# Side-chain substitutions in a minibinder for HycI

The target is the hydrogenase maturation peptidase HycI from Bacillota.

Target sequence: MKVVNEFLNLLQGGNKIAFLGVGAPLRADDSIGLYIVSELEKKLKKDSKREYLFCLGELAPENFSGMIRRWSPSHVVIVDAAEIEGEPGSFSLIPSDKIEGASFSTHILPLKILVDYFKQTIGCQIIIVGVRPKLLEFAYPVTDKVKNAADQFICEICEKL

Starting binder: MDELDYEIFRQIIYQEYGAEALARFPEEELRRSLSGLDFDESMDLAEIVRALRERAEELIRSQ

Predicted complex (target, then binder):
């Protein structure tokens, strides 16, 4: 995936990477950020060059703000469903200055507030991974199309990171 | 942090009390309502949100 090479370029030089999954656990593809972060926790190899922190923020990712700040990462990677261009399962890296132009999963605070908090209190690099959803209905699983695209992203990250 | 606190405050009022409630307060009044709150850089975002929710409740109740 082209987005994987862009993602890996943004992580160059990073030694402490916090992954924060955002989304509604029970609303189909709105949970895709949680799925991705959970699978990365299971599959990313532990190595001596990097440390990882994995947080399943669900609908209140700000609850992990203190844990992440105290851990003091070089990078925070936020993974969320987003109404980006392309087919369902399309991935995009969303620049932090373009957050207001994108529609993310529903939660009380806009994602921009969380990003500004991390920038102001940690000064780390922020990477926002958006995934185009197909279905957002309550009590449905992640759709096959979105899950298969996510599995490809996870596989490539684990091979190349 | 003053602009971030203001944005969080607006969002809390909008999300918990609705757009009509937020529209009752000019920006300068909202900023005055935040006067005296002092959040340091060591506070978690969840702590800031909790304090701002309490202030929003006070403001709404004063109507």
């Amino acid at each position: 995936m082209k987005v994987v090479n862009e993602f890996l370029n943004l992580l160059q030089g990073g030694n402490k990477i916090a992954f924060l999954g955002v989304g509604a656990p029970l609303r189909a593809d709105d949970s895709i950020g949680l799925y991705i972060v959970s699978e990365l926790e299971k599959k990313l190899k532990k190595d001596s060059k990097r440390e990882y922190l994995f947080c399943l923020g669900e609908l209140a990712p700000e609850n992990f703000s203190g844990m992440i700040r105290r851990w003091s990462p070089s990078h925070v990677v936020i993974v969320d469903a987003a109404e980006i261009e392309g087919e369902p399962g399309s991935f995009s890296l969303i620049p932090s200055d373009k957050i207001e132009g994108a529609s993310f999963s529903t939660h009380i605070l806009p994602l921009k507030i969380l990003v500004d908090y991390f920038k102001q209190t940690i000064g780390c690099q922020i990477i926002i991974v958006g995934v185009r959803p197909k279905l957002l209905e309550f009590a449905y699983p992640v759709t096959d199309k979105v899950k298969n695209a996510a599995d490809q992203f996870i596989c490539e990250i684990c091979e190349k990171l | 942090m003053d602009e971030l606190d203001y944005e969080i405050f607006r969002q809390i009022i909008y999300q918990e009390y609705g757009a009509e409630a937020l529209a009752r307060f000019p920006e300068e009044e909202l900023r005055r309502s935040l006067s005296g709150l002092d959040f340091d850089e060591s506070m978690d975002l969840a702590e800031i949100v909790r304090a701002l929710r309490e202030r929003a409740e006070e403001l709404i109740r004063s109507q």

All structures and effects here were computed, and none was confirmed by experiment.

## Helix 1 and the loop before helix 4

The first mutant, M1S/S42E/D44T, was predicted to be highly damaging relative to the parent sequence (the best design so far, here the starting one). Binder Met1 had rested against target Gln120, and the backbone of binder Ser42 had hydrogen-bonded to target Arg69. Binder Asp44 had lain against target Gly66, forming salt bridges to Arg69 and Arg70. The mutant had no reliable bound structure, but moving a negative charge from position 44 to 42 may have spoiled that pairing.

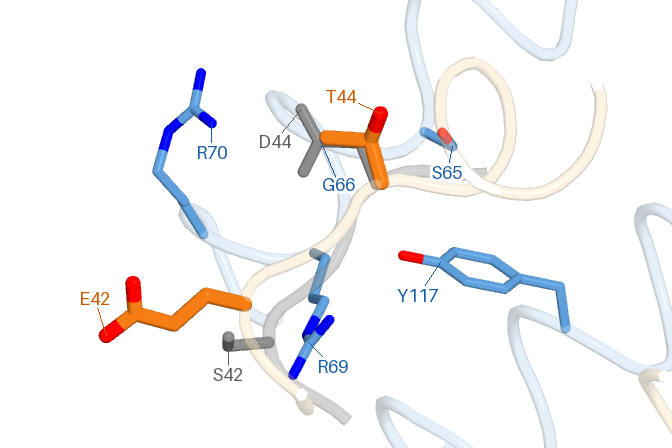
D44T and S42E near target Gly66, Arg69 and Arg70, with old side chains gray, new ones orange and target residues blue. Throughout, dashed lines are the polar contacts of just the one model drawn; the text goes by what most predictions agree on, which may be fewer bonds.

With E7D/Q11G, computed binding fell steeply. Binder Glu7 had sat near the like-charged target Asp116, and binder Gln11 had leaned on target Pro110 and Ile113. Aspartate kept the negative charge, while glycine removed the side chain at 11. Both residues also favor helices less than those they replaced, which could explain why no convincing complex emerged.

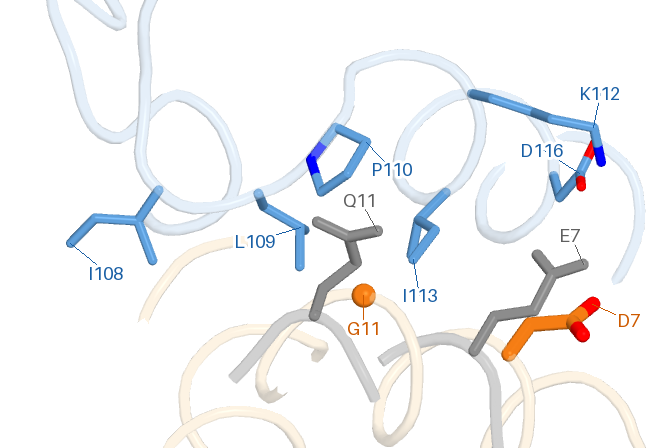
E7D and Q11G with target Pro110, Ile113 and Asp116.

Q11Y/D44E was predicted to be strongly deleterious, and its placement on the target was uncertain. Tyrosine brought a large ring to the binder position facing target Pro110 and Ile113. Glutamate preserved the charge opposite target Arg69 and Arg70 but carried it one carbon farther out. Either could have been a poor fit, and keeping an acid at 44 was not enough to save this mutant.

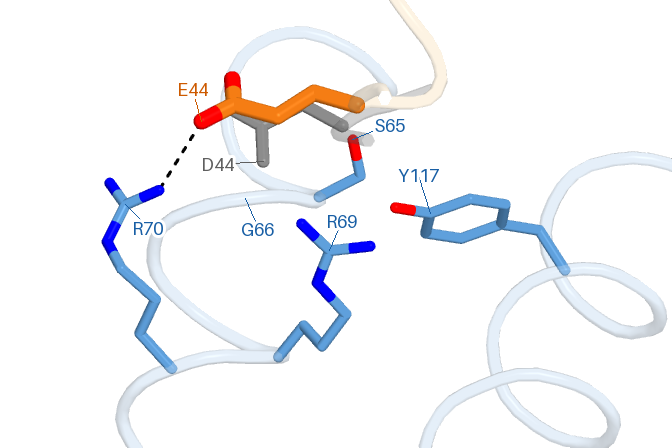
D44E beside target Gly66, Arg69 and Arg70.

## Helix 4 and the flanking contacts

Computed binding dropped sharply for L4F/Q15W/L45I. In the parent sequence, binder Leu4 had touched target Ile113, Asp116, Tyr117 and Gln120, and binder Gln15 had touched target Ile108. Binder Leu45 had nestled among target Glu62, Ile113, Leu114 and Tyr117, with backbone hydrogen bonds to Ser65 and Tyr117.

No dependable new contacts could be read. Isoleucine is as hydrophobic as leucine but branches next to the backbone, so shape may have mattered at 45, although the two new aromatic rings were also suspects.

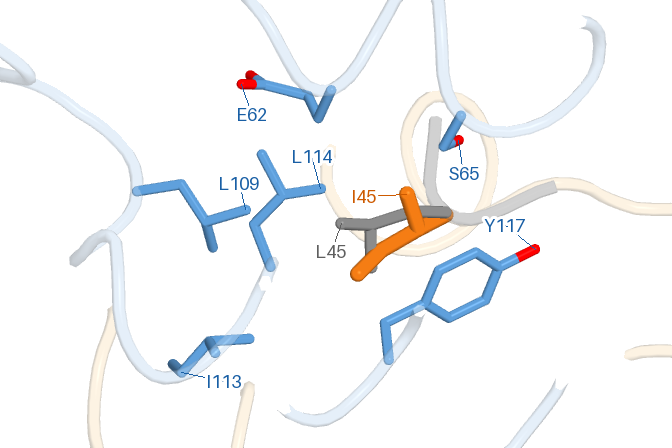
L45I among target Glu62, Ser65, Leu109, Ile113, Leu114 and Tyr117.

The Q11L/E41F/D44A mutant was predicted to be harmful. Binder Leu11 met target Leu109 and Pro110, where glutamine had met Pro110 and Ile113. Binder Phe41 settled against target Gln120 and Thr121, whereas glutamate had only grazed Arg69 and Thr121. Binder Ala44 gave up the salt bridges and merely brushed the target, and binder Met1 no longer packed against target Gln120. The new hydrophobic contacts apparently did not cover these losses.

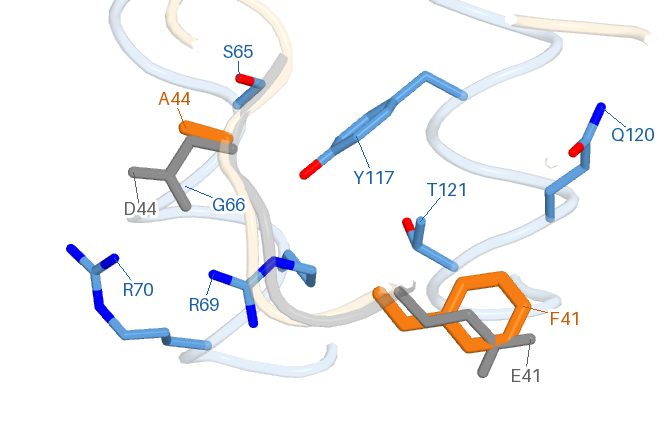
D44A and E41F with target Gly66, Arg69, Arg70, Gln120 and Thr121.

S42R/L45V/A46V was predicted to be very damaging and yielded no trustworthy complex. Arginine put a positive charge on the binder residue whose backbone had bonded to target Arg69. Valine at 45 offered less reach toward target Ile113, Leu114 and Tyr117, while valine at 46 added bulk where alanine had rested on target Glu62. Repulsion, underfilling and crowding were all plausible.

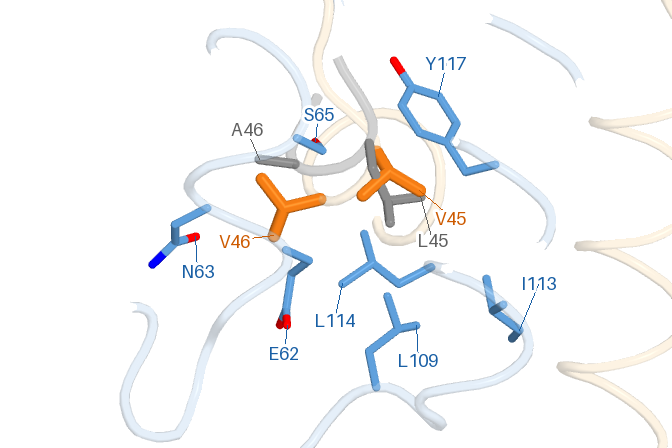
L45V and A46V with target Glu62, Ser65, Ile113, Leu114 and Tyr117.

## Helix 1 and the loop positions

Computed binding went up with I8T/Q11H/D38G, which became the parent sequence. Binder His11 kept glutamine's contacts with target Pro110 and Ile113 and added a hydrogen bond to the backbone of target Ile108. A compact ring with polar nitrogens can serve both purposes on such a surface. Binder Thr8 touched target Ile113 as isoleucine had, and position 38 had no consistent target contact before or after.

Elsewhere, binder Glu7 was no longer close to target Asp116, and the packing of binder Met1 on target Gln120 and binder Leu4 on target Asp116 disappeared. The new hydrogen bond was an attractive explanation, but the other substitutions may have contributed.

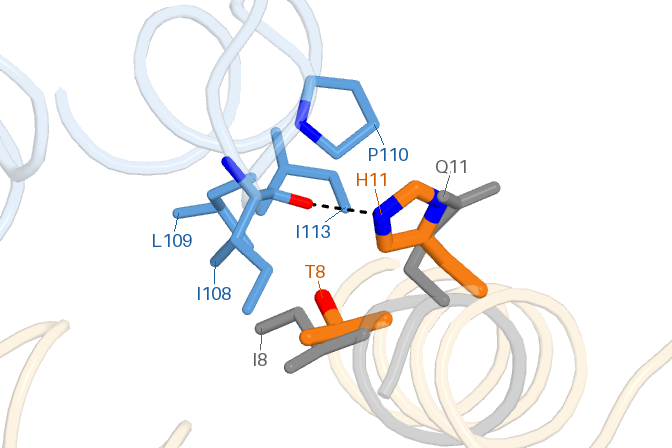
Q11H and I8T with target Ile108, Leu109, Pro110 and Ile113.

Against this new parent sequence, L4V/D44M was predicted to be severely deleterious, with no credible binding mode. Valine shortened the binder side chain that had lain on target Ile113 and Tyr117. Methionine replaced the carboxylate paired with target Arg69 and Arg70 with a long, uncharged chain. Hydrophobic and ionic contacts may therefore have weakened together.

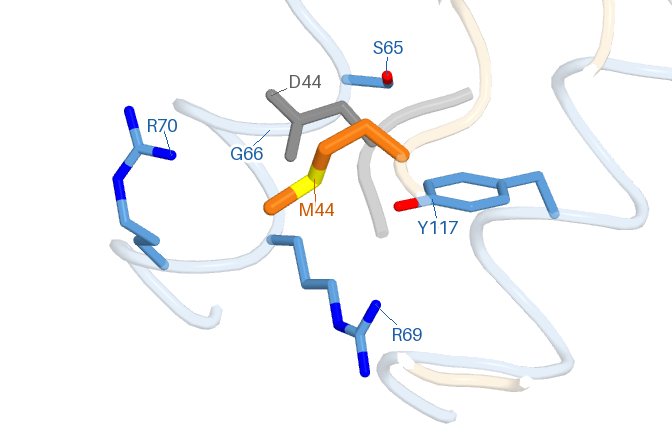
D44M near target Gly66, Arg69, Arg70 and Tyr117.

L4V/D44V likewise sent computed binding far down and left the complex unresolved. Valine at 44 was more compact than methionine beside target Gly66, but equally unable to pair with the target arginines. Since both mutants contained L4V, the shorter side chain opposite target Tyr117 could also have accounted for both results.

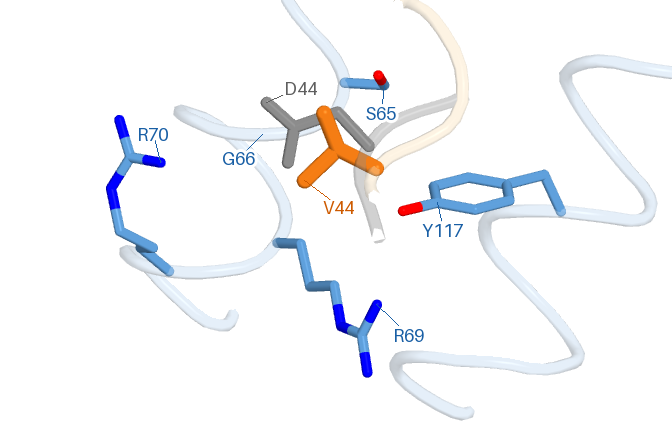
D44V beside target Ser65, Gly66, Arg69 and Arg70.

M1L/D44W was predicted to be very harmful, and no stable placement was found. Binder Met1 had been hydrogen-bonding to target Gln120 through backbone, which leucine could in principle also do. The more drastic substitution was tryptophan, a bulky neutral ring in place of the small acid that had fitted against target Gly66. It seemed the likelier cause, though it was not tried alone.

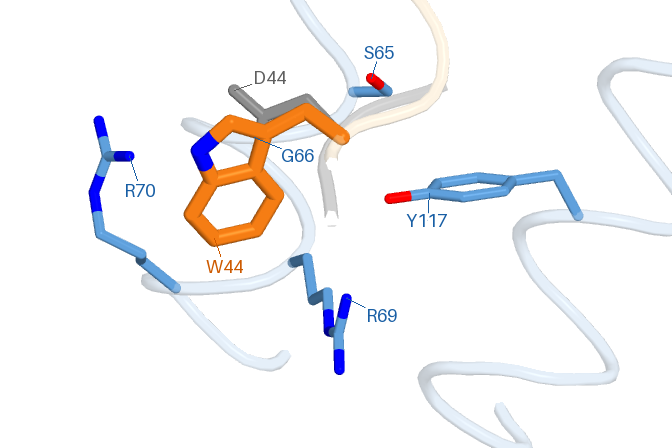
D44W with target Gly66, Arg69, Arg70 and Tyr117.

## Helix 3 and the neighboring interface

D5K/L37A was predicted to be beneficial and was carried forward. Neither binder position touched the target consistently before or after, yet the interface shifted. Binder Leu4 traded target Ile113 for Asp116, and binder Ile48 came to rest on target Tyr117. The backbone hydrogen bond to target Arg69 passed from binder Ser42 to Glu41, and binder Asp44 lost its salt bridge to that arginine.

Reversing a charge in helix 1 and trimming a side chain in helix 3 may have altered how the binder sat. The Asp44 salt bridge to Arg69 appeared dispensable in this setting.

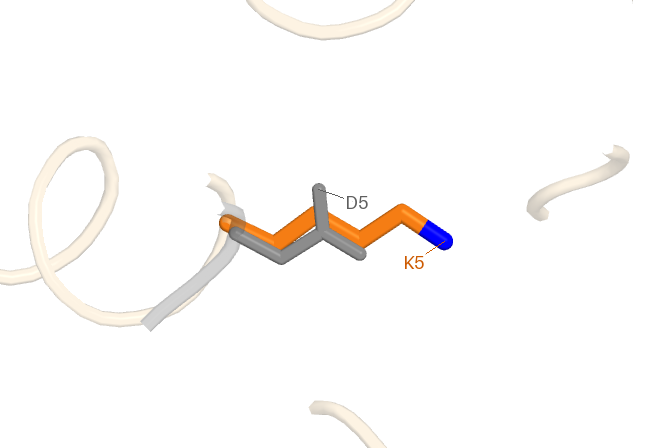
D5K on the binder, with no target residue close enough to draw.

Computed binding went down for L34I/E41S. Binder position 34 stayed clear of the target with either side chain. Binder Ser41 lost the backbone hydrogen bond that glutamate had made to target Arg69, and binder Ser42 took it up again. Because that bond used the backbone, any effect of serine was probably indirect, perhaps through loop shape or the loss of negative charge near the arginine.

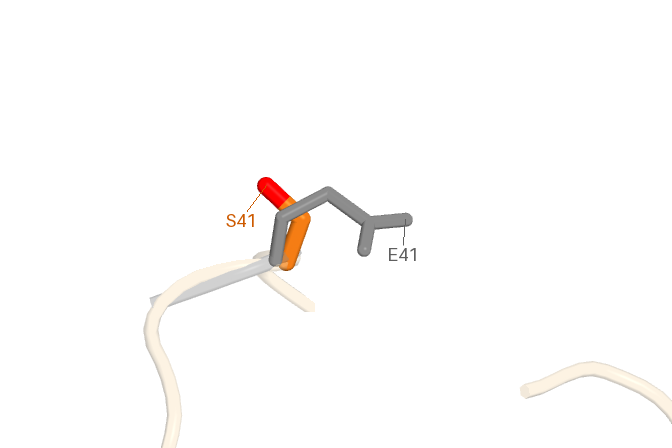
E41S on the binder, with no target residue near enough to be shown.

E7I/E41S/L45H was predicted to be highly deleterious, leaving no reliable structure of the complex. Isoleucine removed the charge of binder Glu7, which in this parent sequence again lay near target Asp116, and E41S recurred. Histidine replaced binder Leu45, which had been surrounded by target Glu62, Leu109, Ile113, Leu114 and Tyr117. A polar ring in that largely hydrophobic pocket was the most plausible reason for the size of the drop.

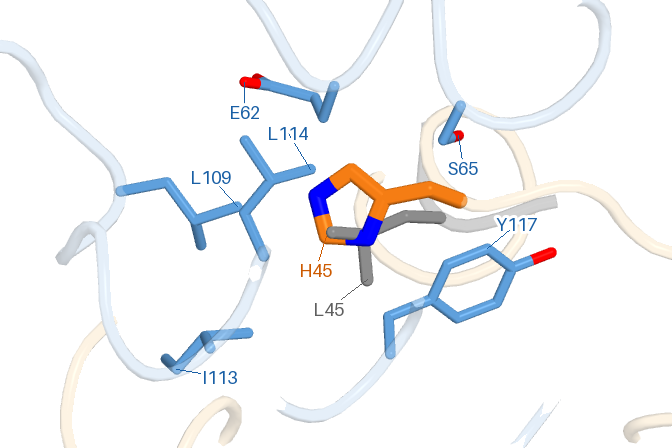
L45H laid onto the parent sequence's pose, with target Glu62, Leu109, Ile113, Leu114 and Tyr117.

L34I/F39I was predicted to be advantageous and replaced the parent sequence. Neither binder residue had a lasting target contact in its old or new form, and the only change was that binder Thr8 left target Ile113. The contacts did not explain the gain. L34I had now appeared in both a better and a worse mutant, so its own effect remained unclear.

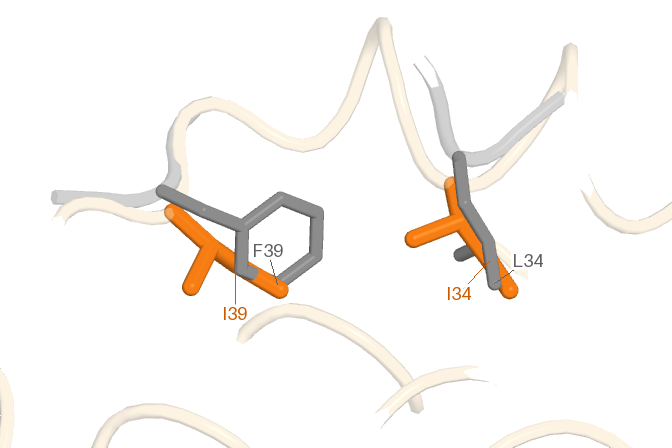
L34I and F39I on the binder, with no target residue within drawing range.

## Contacts around target Tyr117 and Gln120

M1N/E41Q lowered computed binding. Binder Asn1 only skimmed target Gln120, where Met1 had made a backbone hydrogen bond. Binder Gln41 kept the backbone bond to target Arg69 but lacked glutamate's charge. A looser N-terminus or weaker attraction to the arginine could have been responsible.

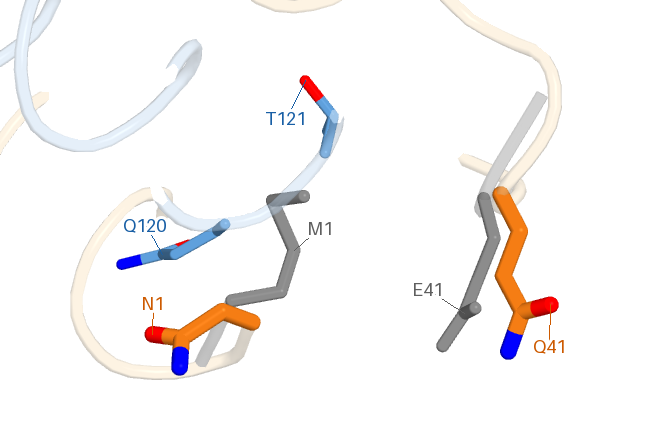
M1N and E41Q with target Gln120 and Thr121.

L4D/I48F was predicted to be severely damaging, and the mutant could not be placed with confidence. Binder Leu4 had lain against target Asp116 and Tyr117, so aspartate both removed a hydrophobic contact and put one acid beside another. Binder Ile48 had also touched target Tyr117, and phenylalanine may have been too large there.

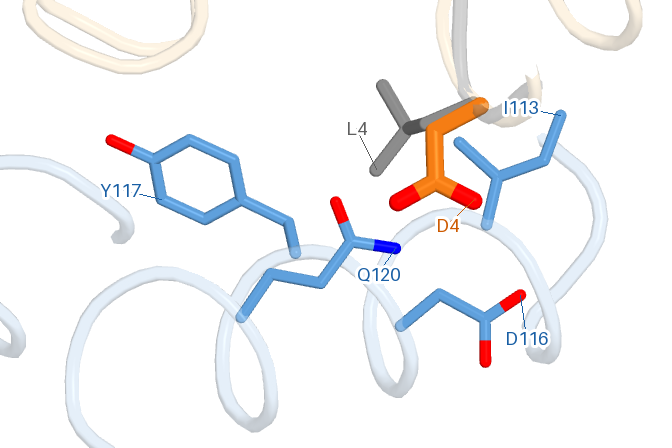
L4D overlaid on the parent sequence's pose, with target Ile113, Asp116, Tyr117 and Gln120.

## What HycI wants from a binder

The best design overall carried D5K/I8T/Q11H/L34I/L37A/D38G/F39I. Its predicted binding was far better than that of the starting design, and its interface was modelled with confidence.

Final binder: MDELKYETFRHIIYQEYGAEALARFPEEELRRSISGAGIDESMDLAEIVRALRERAEELIRSQ

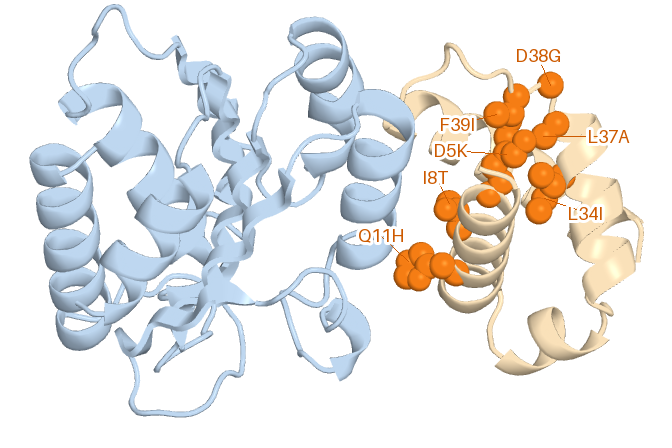
The whole final complex, with the target pale blue, the binder pale orange and side chains that differ from the start as orange spheres.

Every mutant combined substitutions, so preferences at single positions remain inferences. The predictions favored leucine at binder position 45, set among target Glu62, Leu109, Ile113, Leu114 and Tyr117 and hydrogen-bonded through backbone to Ser65. Aliphatic binder residues surrounded it, with Leu4 and Ile48 on target Tyr117, Ala46 on target Glu62 and Val49 on target Leu109.

In the binder loop, the predictions favored a small acid, Asp44, against target Gly66, and an acidic Glu41. Backbone hydrogen bonds ran from binder Glu41 to target Arg69 and from binder Met43 to target Arg69 and Tyr117. At the edges, they favored binder Met1 by target Gln120 and the compact, polar His11 on target Pro110, although its bond to Ile108 did not persist in the final model.

The predictions argued against mutants with β-branched or polar residues at binder position 45, shorter, aromatic or acidic ones at 4, charged ones at 42, and any of the replacements tried at 1, 41 or 44. They favored keeping these contacts intact and varying their surroundings, as most of the retained substitutions lay outside the interface.